Side-chain swaps in a nanobody against DinB

The target is the damage-inducible protein DinB from Thalassospira, possibly a single domain of it: MNAAYFQMLARYNQWANNHVLAACQTLEQVDLDAPREAFFPSITKTLNHLLVADTLWVARLRGEVLNRALDDVPWPLFEDYKAARLACDQDLIALVDGLSDADLSKTIAYKTVAGTPYETSCHIILGHVFNHQTHHRGQVHSQLMSAGCPSLEIDLIYYALAQGYLK

The starting nanobody, numbered sequentially rather than by an antibody scheme, is: EVQLVESGGGLVQAGGSLRLSCVASGILSNRIIMAWYRQPPGNERDWVATILDDKTRYADSVKGRFTVSRDNAKNTLYLQMNSLEPEDTATYYCWDTWSDIWGQGTLVTVSS

Every structure and outcome here is a computed prediction, and none is confirmed by experiment.

Step 1 swaps the binder's isoleucine 33 to methionine. This CDR1 residue rests against the target's helical Ala22 and Ala23. Should we expect the swap to leave binding intact, or change it?

Result: Change it, much for the worse in the prediction, and the swap is dropped. The binder can no longer be placed reliably. A compact, branched side chain may suit these small alanines better than a long, flexible one.

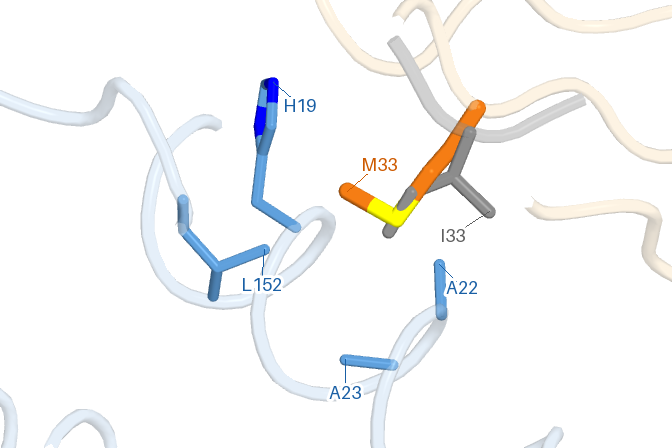
Isoleucine 33 to methionine near the target's Ala22 and Ala23, with the old side chain gray, the new one orange and target residues blue. Each close-up shows one of several predicted models, with close polar atoms joined by dashes; some don't hold up in repeat predictions, and the text doesn't count them.

Step 2 swaps isoleucine 32 to leucine in CDR1 and lysine 55 to arginine in CDR2. Ile32 has no stable target contact, while Lys55 lies against the target's Thr26 and Cys149. Does the pair weaken or strengthen the predicted grip?

Result: It strengthens it, and both swaps carry forward. Arg55 stays against Cys149 and hydrogen-bonds to Thr26, including its backbone, while the binder's Arg31 meets the target's Pro150. Leu32 still makes no lasting contact. Arginine's richer supply of hydrogen-bond donors plausibly helps, though neither swap is tried alone.

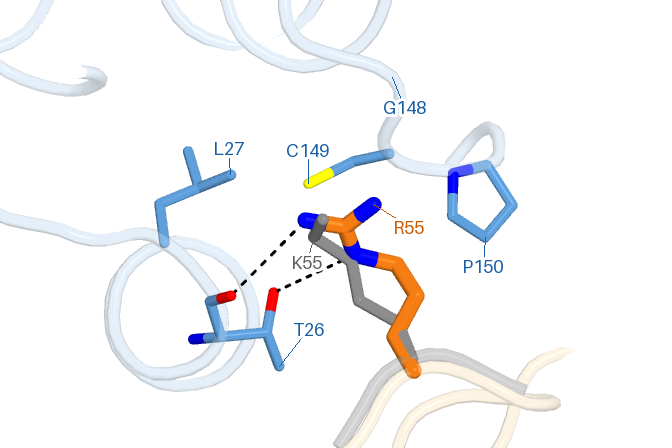
Lysine 55 to arginine beside the target's Thr26, Cys149 and Pro150.

Step 3 swaps aspartate 53 to leucine in CDR2, where the aspartate only grazes Pro150 in a target loop. Would this be a predicted setback for the binder?

Result: Yes, a large one, and Asp53 stays. No dependable binding arrangement emerges. So light a contact does not explain the loss, but aspartate often stabilizes tight turns and may help shape CDR2.

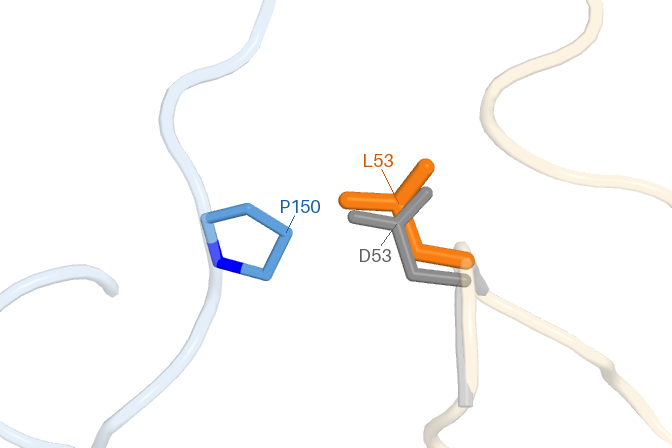
Aspartate 53 to leucine beside the target's Pro150.

Step 4 swaps tryptophan 98 to phenylalanine in CDR3. Trp98 hydrogen-bonds through its backbone to the target's Trp15 and leans on the target's Leu161 and Ala162. Is modelled binding preserved or altered?

Result: Altered for the worse, so Trp98 remains. Phe98 keeps those contacts and also presses against Trp15, and the binder's Leu52 reaches the target's Thr26. However, the binder's Leu28, Ser29 and Arg31 lose contacts with the target's Leu161, Glu153 and Pro150, respectively. In this setting, the smaller ring may shift the binder enough to loosen CDR1.

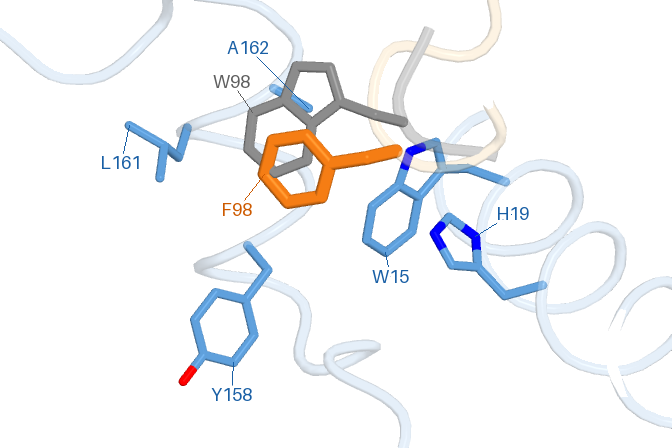
Tryptophan 98 to phenylalanine among the target's Trp15, Leu161 and Ala162.

Step 5 swaps arginine 57 to tyrosine in CDR2 and threonine 97 to aspartate in CDR3. Arg57 forms a salt bridge with the target's Glu28, hydrogen-bonds to the backbone of its Gln25 and Leu27, and touches its Thr26. Thr97 meets the target's His19 and makes a backbone hydrogen bond to its Trp15. Is the computed hold looser or tighter?

Result: Far looser, with no trustworthy placement, and neither swap is kept. A charge pressed against the target helix at position 97 could be costly, as could a bulky ring at 57, but their effects cannot be separated.

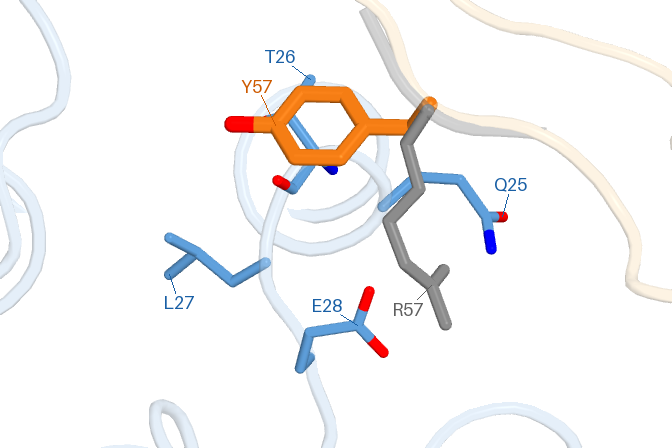
Arginine 57 to tyrosine, overlaid on the earlier pose, near the target's Gln25 through Glu28.

Step 6 swaps serine 29 to glutamine, leucine 52 to phenylalanine, arginine 55 to glycine and arginine 57 to leucine. Ser29, in CDR1, hydrogen-bonds to the target's Glu153. In CDR2, Leu52 touches the target's Pro150, and the arginines bond along its Gln25 to Glu28 stretch. Does the prediction move backward?

Result: Yes, sharply, and the set is discarded. The complex becomes uncertain. Removing both arginines strips away much of CDR2's polar bonding, a possible cause that this combination cannot isolate.

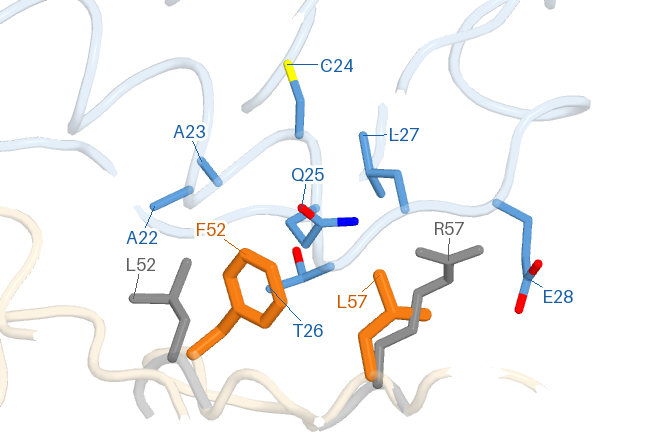
Arginine 57 to leucine and leucine 52 to phenylalanine, overlaid on the earlier pose, near the target's Ala22 through Glu28.

Step 7 swaps leucine 52 to asparagine, at the CDR2 position resting against the target's Pro150. Should we expect binding to stay as it is, or change?

Result: Change, for the better in the prediction, making this the best design so far. Asn52 still touches Pro150. The binder's Arg31 leaves that proline and trades a hydrogen bond with the backbone of the target's Ser151 for one with its side chain, while Arg55 gives up a hydrogen bond to the target's Thr26. These contacts do not clearly explain the gain. A small polar residue may simply suit the CDR2 turn.

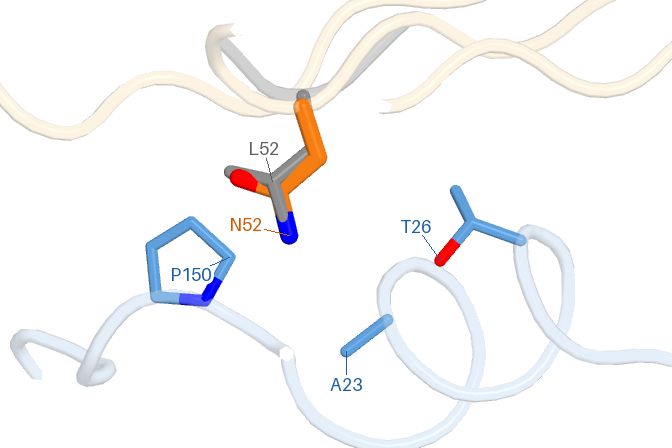
Leucine 52 to asparagine near the target's Ala23, Thr26 and Pro150.

Step 8 swaps serine 99 to tyrosine, at a CDR3 position with no consistent target contact. Is the predicted grip weakened or strengthened?

Result: Weakened, so Ser99 is retained. Tyr99 reaches the target's Ala162, but the binder's Trp98 loses the target's Leu161, and Ser29 loses its hydrogen bond to the target's Glu153. A second large ring beside the tryptophan may crowd it out of position.

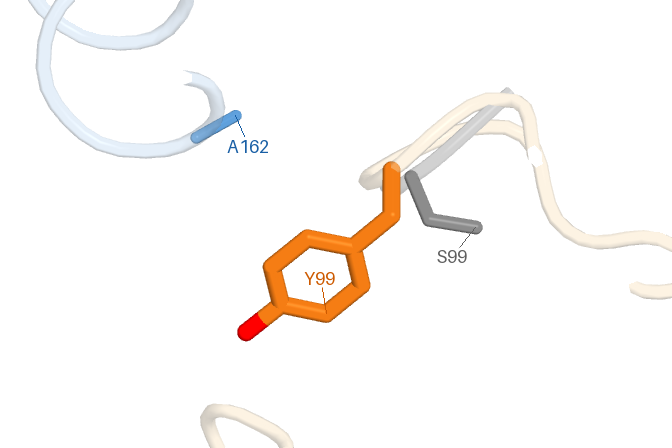
Serine 99 to tyrosine beside the target's Ala162.

Step 9 swaps leucine 28 to isoleucine, asparagine 52 to arginine, threonine 97 to serine and tryptophan 98 to phenylalanine, spanning all three CDRs. Leu28 and Trp98 touch the target's Leu161, Asn52 its Pro150 and Thr97 its His19. Both CDR3 residues bond through their backbones to its Trp15. Would modelled binding lose ground?

Result: Yes, a great deal, and nothing carries forward. The binder finds no convincing position. Serine removes a methyl group near His19, and arginine may be too long for position 52, but no single swap can be blamed.

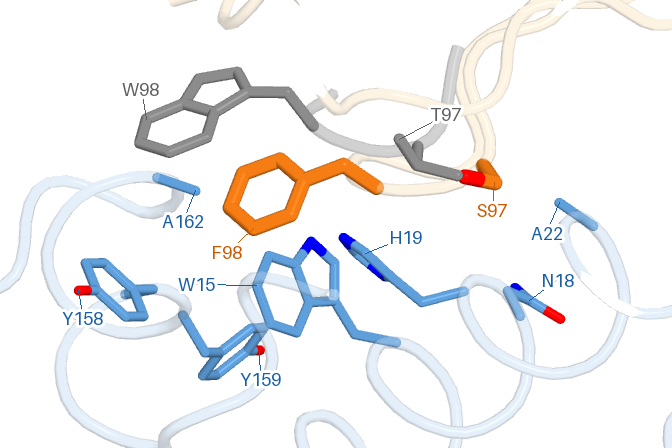
Tryptophan 98 to phenylalanine and threonine 97 to serine, overlaid on the earlier pose, near the target's Trp15, His19 and Tyr158.

Step 10 swaps threonine 50 to asparagine, arginine 55 to threonine and arginine 57 to alanine in CDR2, plus threonine 97 to tyrosine in CDR3. In that order, the old residues meet the target's Thr26, Cys149, Gln25 to Glu28 stretch, and Trp15 and His19. Does computed binding hold steady or shift?

Result: It shifts far downward, and the swaps are dropped. The binder's placement is unreliable. Tyrosine may be too bulky against the helix, and CDR2 loses both long arginines, so several causes are possible.

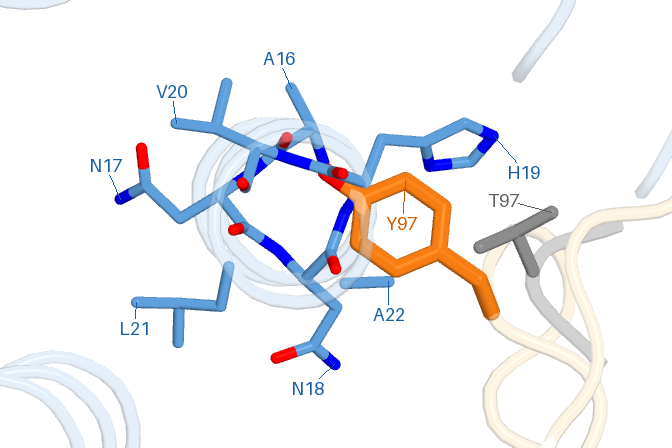
Threonine 97 to tyrosine, overlaid on the earlier pose, near the target's Asn18, His19 and Ala22.

Step 11 swaps arginine 31 to asparagine, arginine 55 to tyrosine, threonine 97 to serine and tryptophan 98 to arginine. Arg31, in CDR1, forms a salt bridge with the target's Glu153 and a hydrogen bond with its Ser151. Arg55 touches the target's Cys149, while the CDR3 pair engages its Trp15, His19, Leu161 and Ala162. Does the predicted hold slacken or tighten?

Result: It slackens greatly, leaving no credible complex, and none of the swaps is kept. Putting a charge on the nonpolar patch at position 98 is one plausible cause, and losing the Arg31 salt bridge is another.

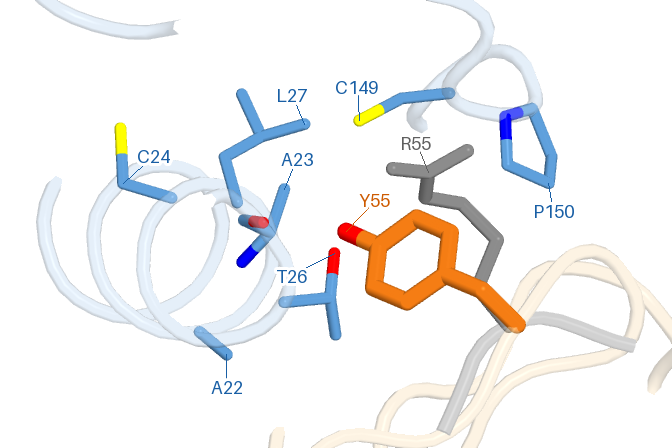
Arginine 55 to tyrosine, overlaid on the earlier pose, near the target's Thr26, Cys149 and Pro150.

Step 12 swaps isoleucine 33 to valine, threonine 50 to serine, asparagine 52 to lysine and arginine 57 to aspartate. Ile33 covers the target's Ala22 and Ala23, Thr50 meets its Thr26, Asn52 meets its Pro150, and Arg57 pairs with its Glu28. Is this a step backward in the prediction?

Result: Yes, a long one, and the set is rejected. No binding mode stands out. Asp57 would face the like charge of Glu28, while valine and serine each trim a packing side chain. Any of these could contribute.

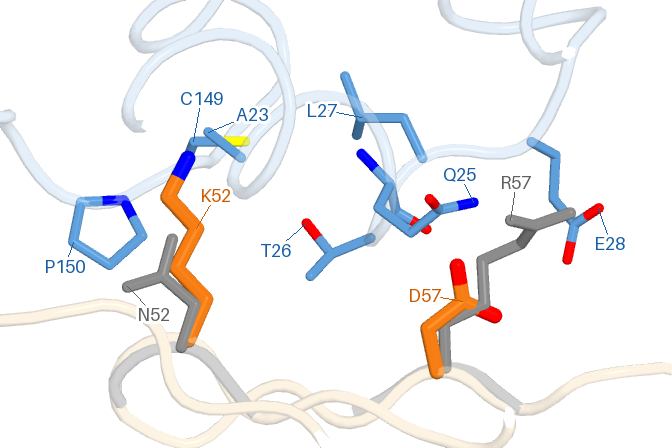
Arginine 57 to aspartate and asparagine 52 to lysine, overlaid on the earlier pose, near the target's Thr26, Glu28 and Pro150.

Step 13 swaps isoleucine 33 to methionine again, now with Leu32, Asn52 and Arg55 in the binder. Ile33 still lies against the target's Ala22 and Ala23. Should we expect binding to be left intact, or changed?

Result: Changed, and predicted to be much worse, so Ile33 stays. Again the binder cannot be positioned with confidence. The same outcome in two backgrounds suggests that methionine's shape fits this position poorly.

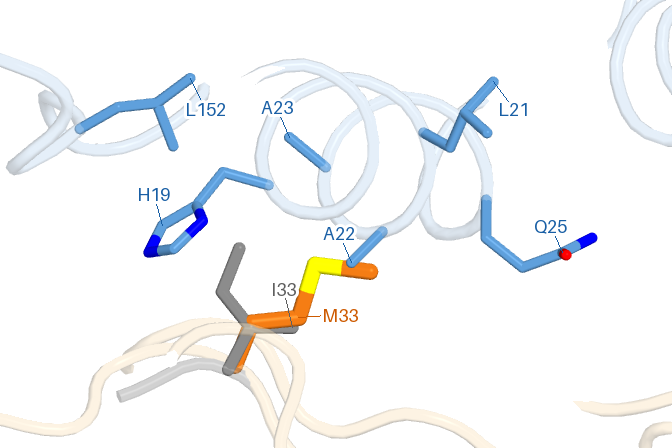
Isoleucine 33 to methionine, overlaid on the earlier pose, near the target's Ala22, Ala23 and Leu152.

Step 14 swaps leucine 28 to valine in CDR1 and aspartate 53 to threonine in CDR2. Leu28 contacts the target's Leu161, and Asp53 its Pro150. Is the modelled grip weaker or stronger?

Result: Much weaker, with the docking left in doubt, and both swaps are dropped. Together with step 3, this hints that Asp53 matters structurally, although Val28 may share responsibility.

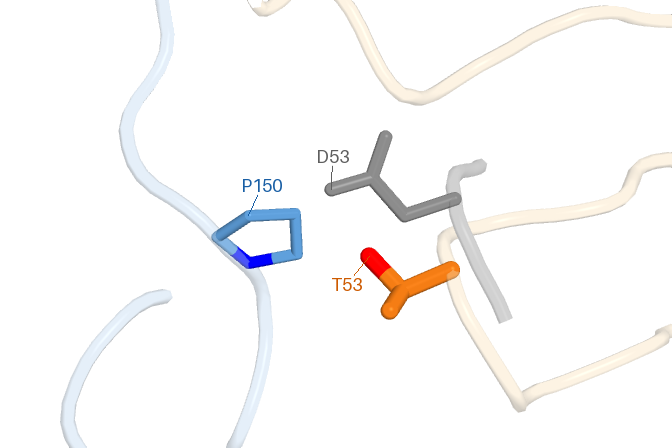
Aspartate 53 to threonine beside the target's Pro150.

Step 15 swaps serine 29 to tyrosine in CDR1, where the serine hydrogen-bonds to the target's Glu153. Would that set predicted binding back?

Result: Yes, binding is predicted to worsen, and Ser29 remains. Tyr29 makes no lasting target contact. Its hydroxyl probably sits too far out to reproduce the serine's bond, and the ring offers nothing in exchange.

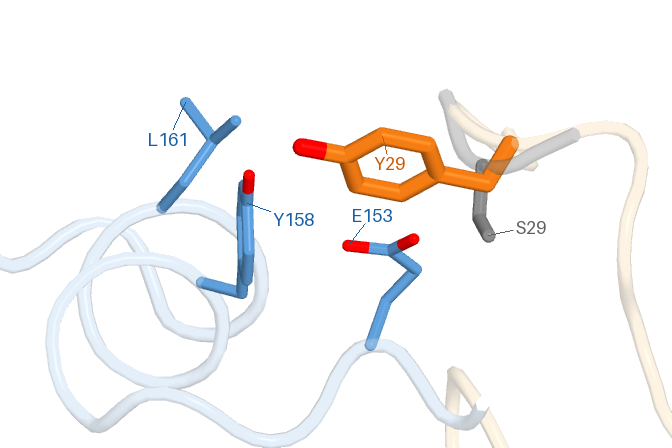
Serine 29 to tyrosine near the target's Glu153, Tyr158 and Leu161.

Step 16 swaps arginine 57 to glycine, threonine 97 to valine, tryptophan 98 to phenylalanine and serine 99 to tyrosine. Arg57 holds the target's Gln25 backbone and Glu28 and touches the residues between. Thr97 and Trp98 bond to its Trp15, with Thr97 against its His19 and Trp98 against its Leu161 and Ala162. Ser99 has no regular partner. Is computed binding preserved or altered?

Result: Altered for the better, and all four swaps carry forward. Val97 lies against the target's Asn18 and His19, without the backbone bond to Trp15. Phe98 keeps its own bond and nestles among the target's Trp15, Tyr158 and Ala162, and Tyr99 also reaches Ala162. Gly57 only brushes the target's Gln25 and Thr26, but the binder's framework Lys63 takes over the salt bridge to Glu28. The binder's Thr50 gains the target's Ala22, and Arg55 bonds to the Thr26 backbone, while Leu28, Ser29 and Arg31 lose contacts.

Phe98 and Tyr99 each lowered predicted binding alone, so context matters. The smaller ring at 98 may make room for Tyr99, and better CDR3 packing may offset the CDR1 losses, but no swap can be credited individually.

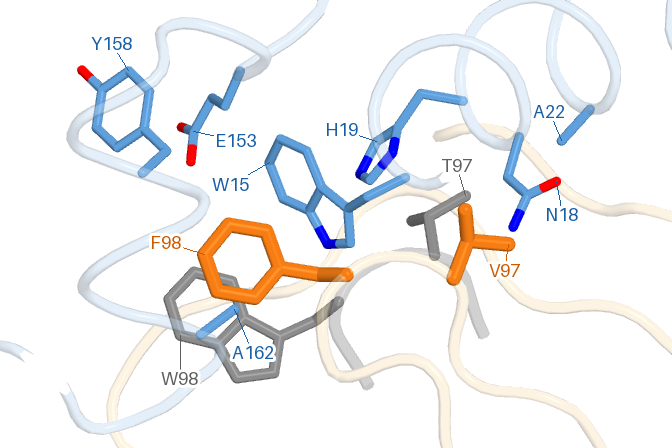
Tryptophan 98 to phenylalanine and threonine 97 to valine among the target's Trp15, Asn18, His19, Tyr158 and Ala162.

Step 17 swaps leucine 28 to threonine, at a CDR1 position that now has no stable target contact. Does the predicted grip weaken or strengthen?

Result: Neither, it is essentially unchanged, and the best design so far keeps Leu28. Thr28 also stays clear of the target, while the binder's Ile33 picks up contact with the target's Ala22. A position off the interface probably has little influence.

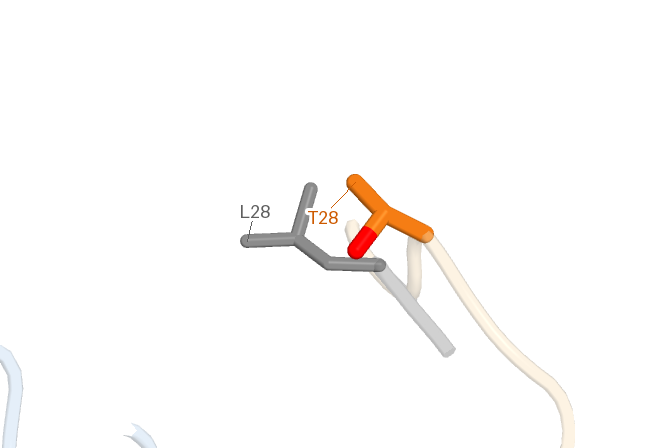
Leucine 28 to threonine, with no target residue near enough to be drawn.

Step 18 swaps asparagine 52 to histidine, threonine 56 to serine, glycine 57 to histidine and phenylalanine 98 to proline. Asn52 meets the target's Pro150, Thr56 and Gly57 skim its Thr26, and Phe98 bonds to its Trp15 and touches its Tyr158 and Ala162. Would modelled binding go backward?

Result: Yes, by a wide margin, and the swaps are discarded. No reliable complex is predicted. Proline removes the aromatic ring and constrains the bonding backbone, making it a likely contributor, though the CDR2 swaps may also matter.

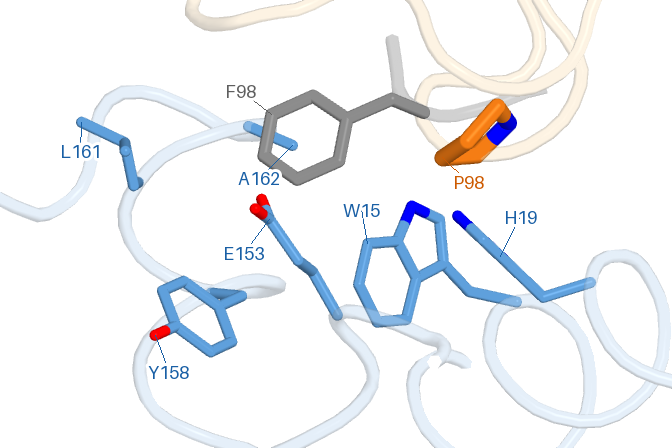
Phenylalanine 98 to proline, overlaid on the earlier pose, near the target's Trp15, Tyr158 and Ala162.

The best design overall comes from step 16. It has a confidently modelled interface, is predicted to bind far better than the start, and carries Leu32, Asn52, Arg55, Gly57, Val97, Phe98 and Tyr99: EVQLVESGGGLVQAGGSLRLSCVASGILSNRLIMAWYRQPPGNERDWVATINDDRTGYADSVKGRFTVSRDNAKNTLYLQMNSLEPEDTATYYCWDVFYDIWGQGTLVTVSS

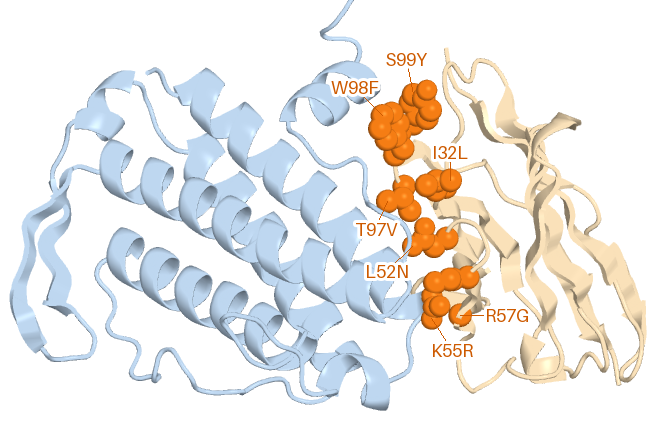
The whole final complex, with the target pale blue, the binder pale orange and side chains that differ from the start as orange spheres.

Against this target, the predictions favor a largely nonpolar CDR3. They place an aromatic ring at binder position 98 among the target's Trp15, Tyr158 and Ala162, with a backbone hydrogen bond to Trp15. The binder's Trp95 and compact Val97 cover the target's Asn18 and His19 region. Phe98 and Tyr99 are favored only as part of the set with Val97 and Gly57.

In CDR2, the predictions favor small polar side chains, Asn52 and Asp53, beside the target's Pro150, with Thr50 against its Ala22 and Thr26 and Arg55 reaching its Thr26 backbone. The target's Glu28 finds a positive partner in either Arg57 or Lys63. The framework adds Trp47 against the target's Gln25 and Tyr37 bonded to its Lys82.

The predictions argue against methionine at binder position 33, leucine at 53 and tyrosine at 29. Less certainly, since these appear only in combinations, they disfavor long or bulky residues at 52, losing Arg55, charge or bulk at 97, and arginine or proline at 98.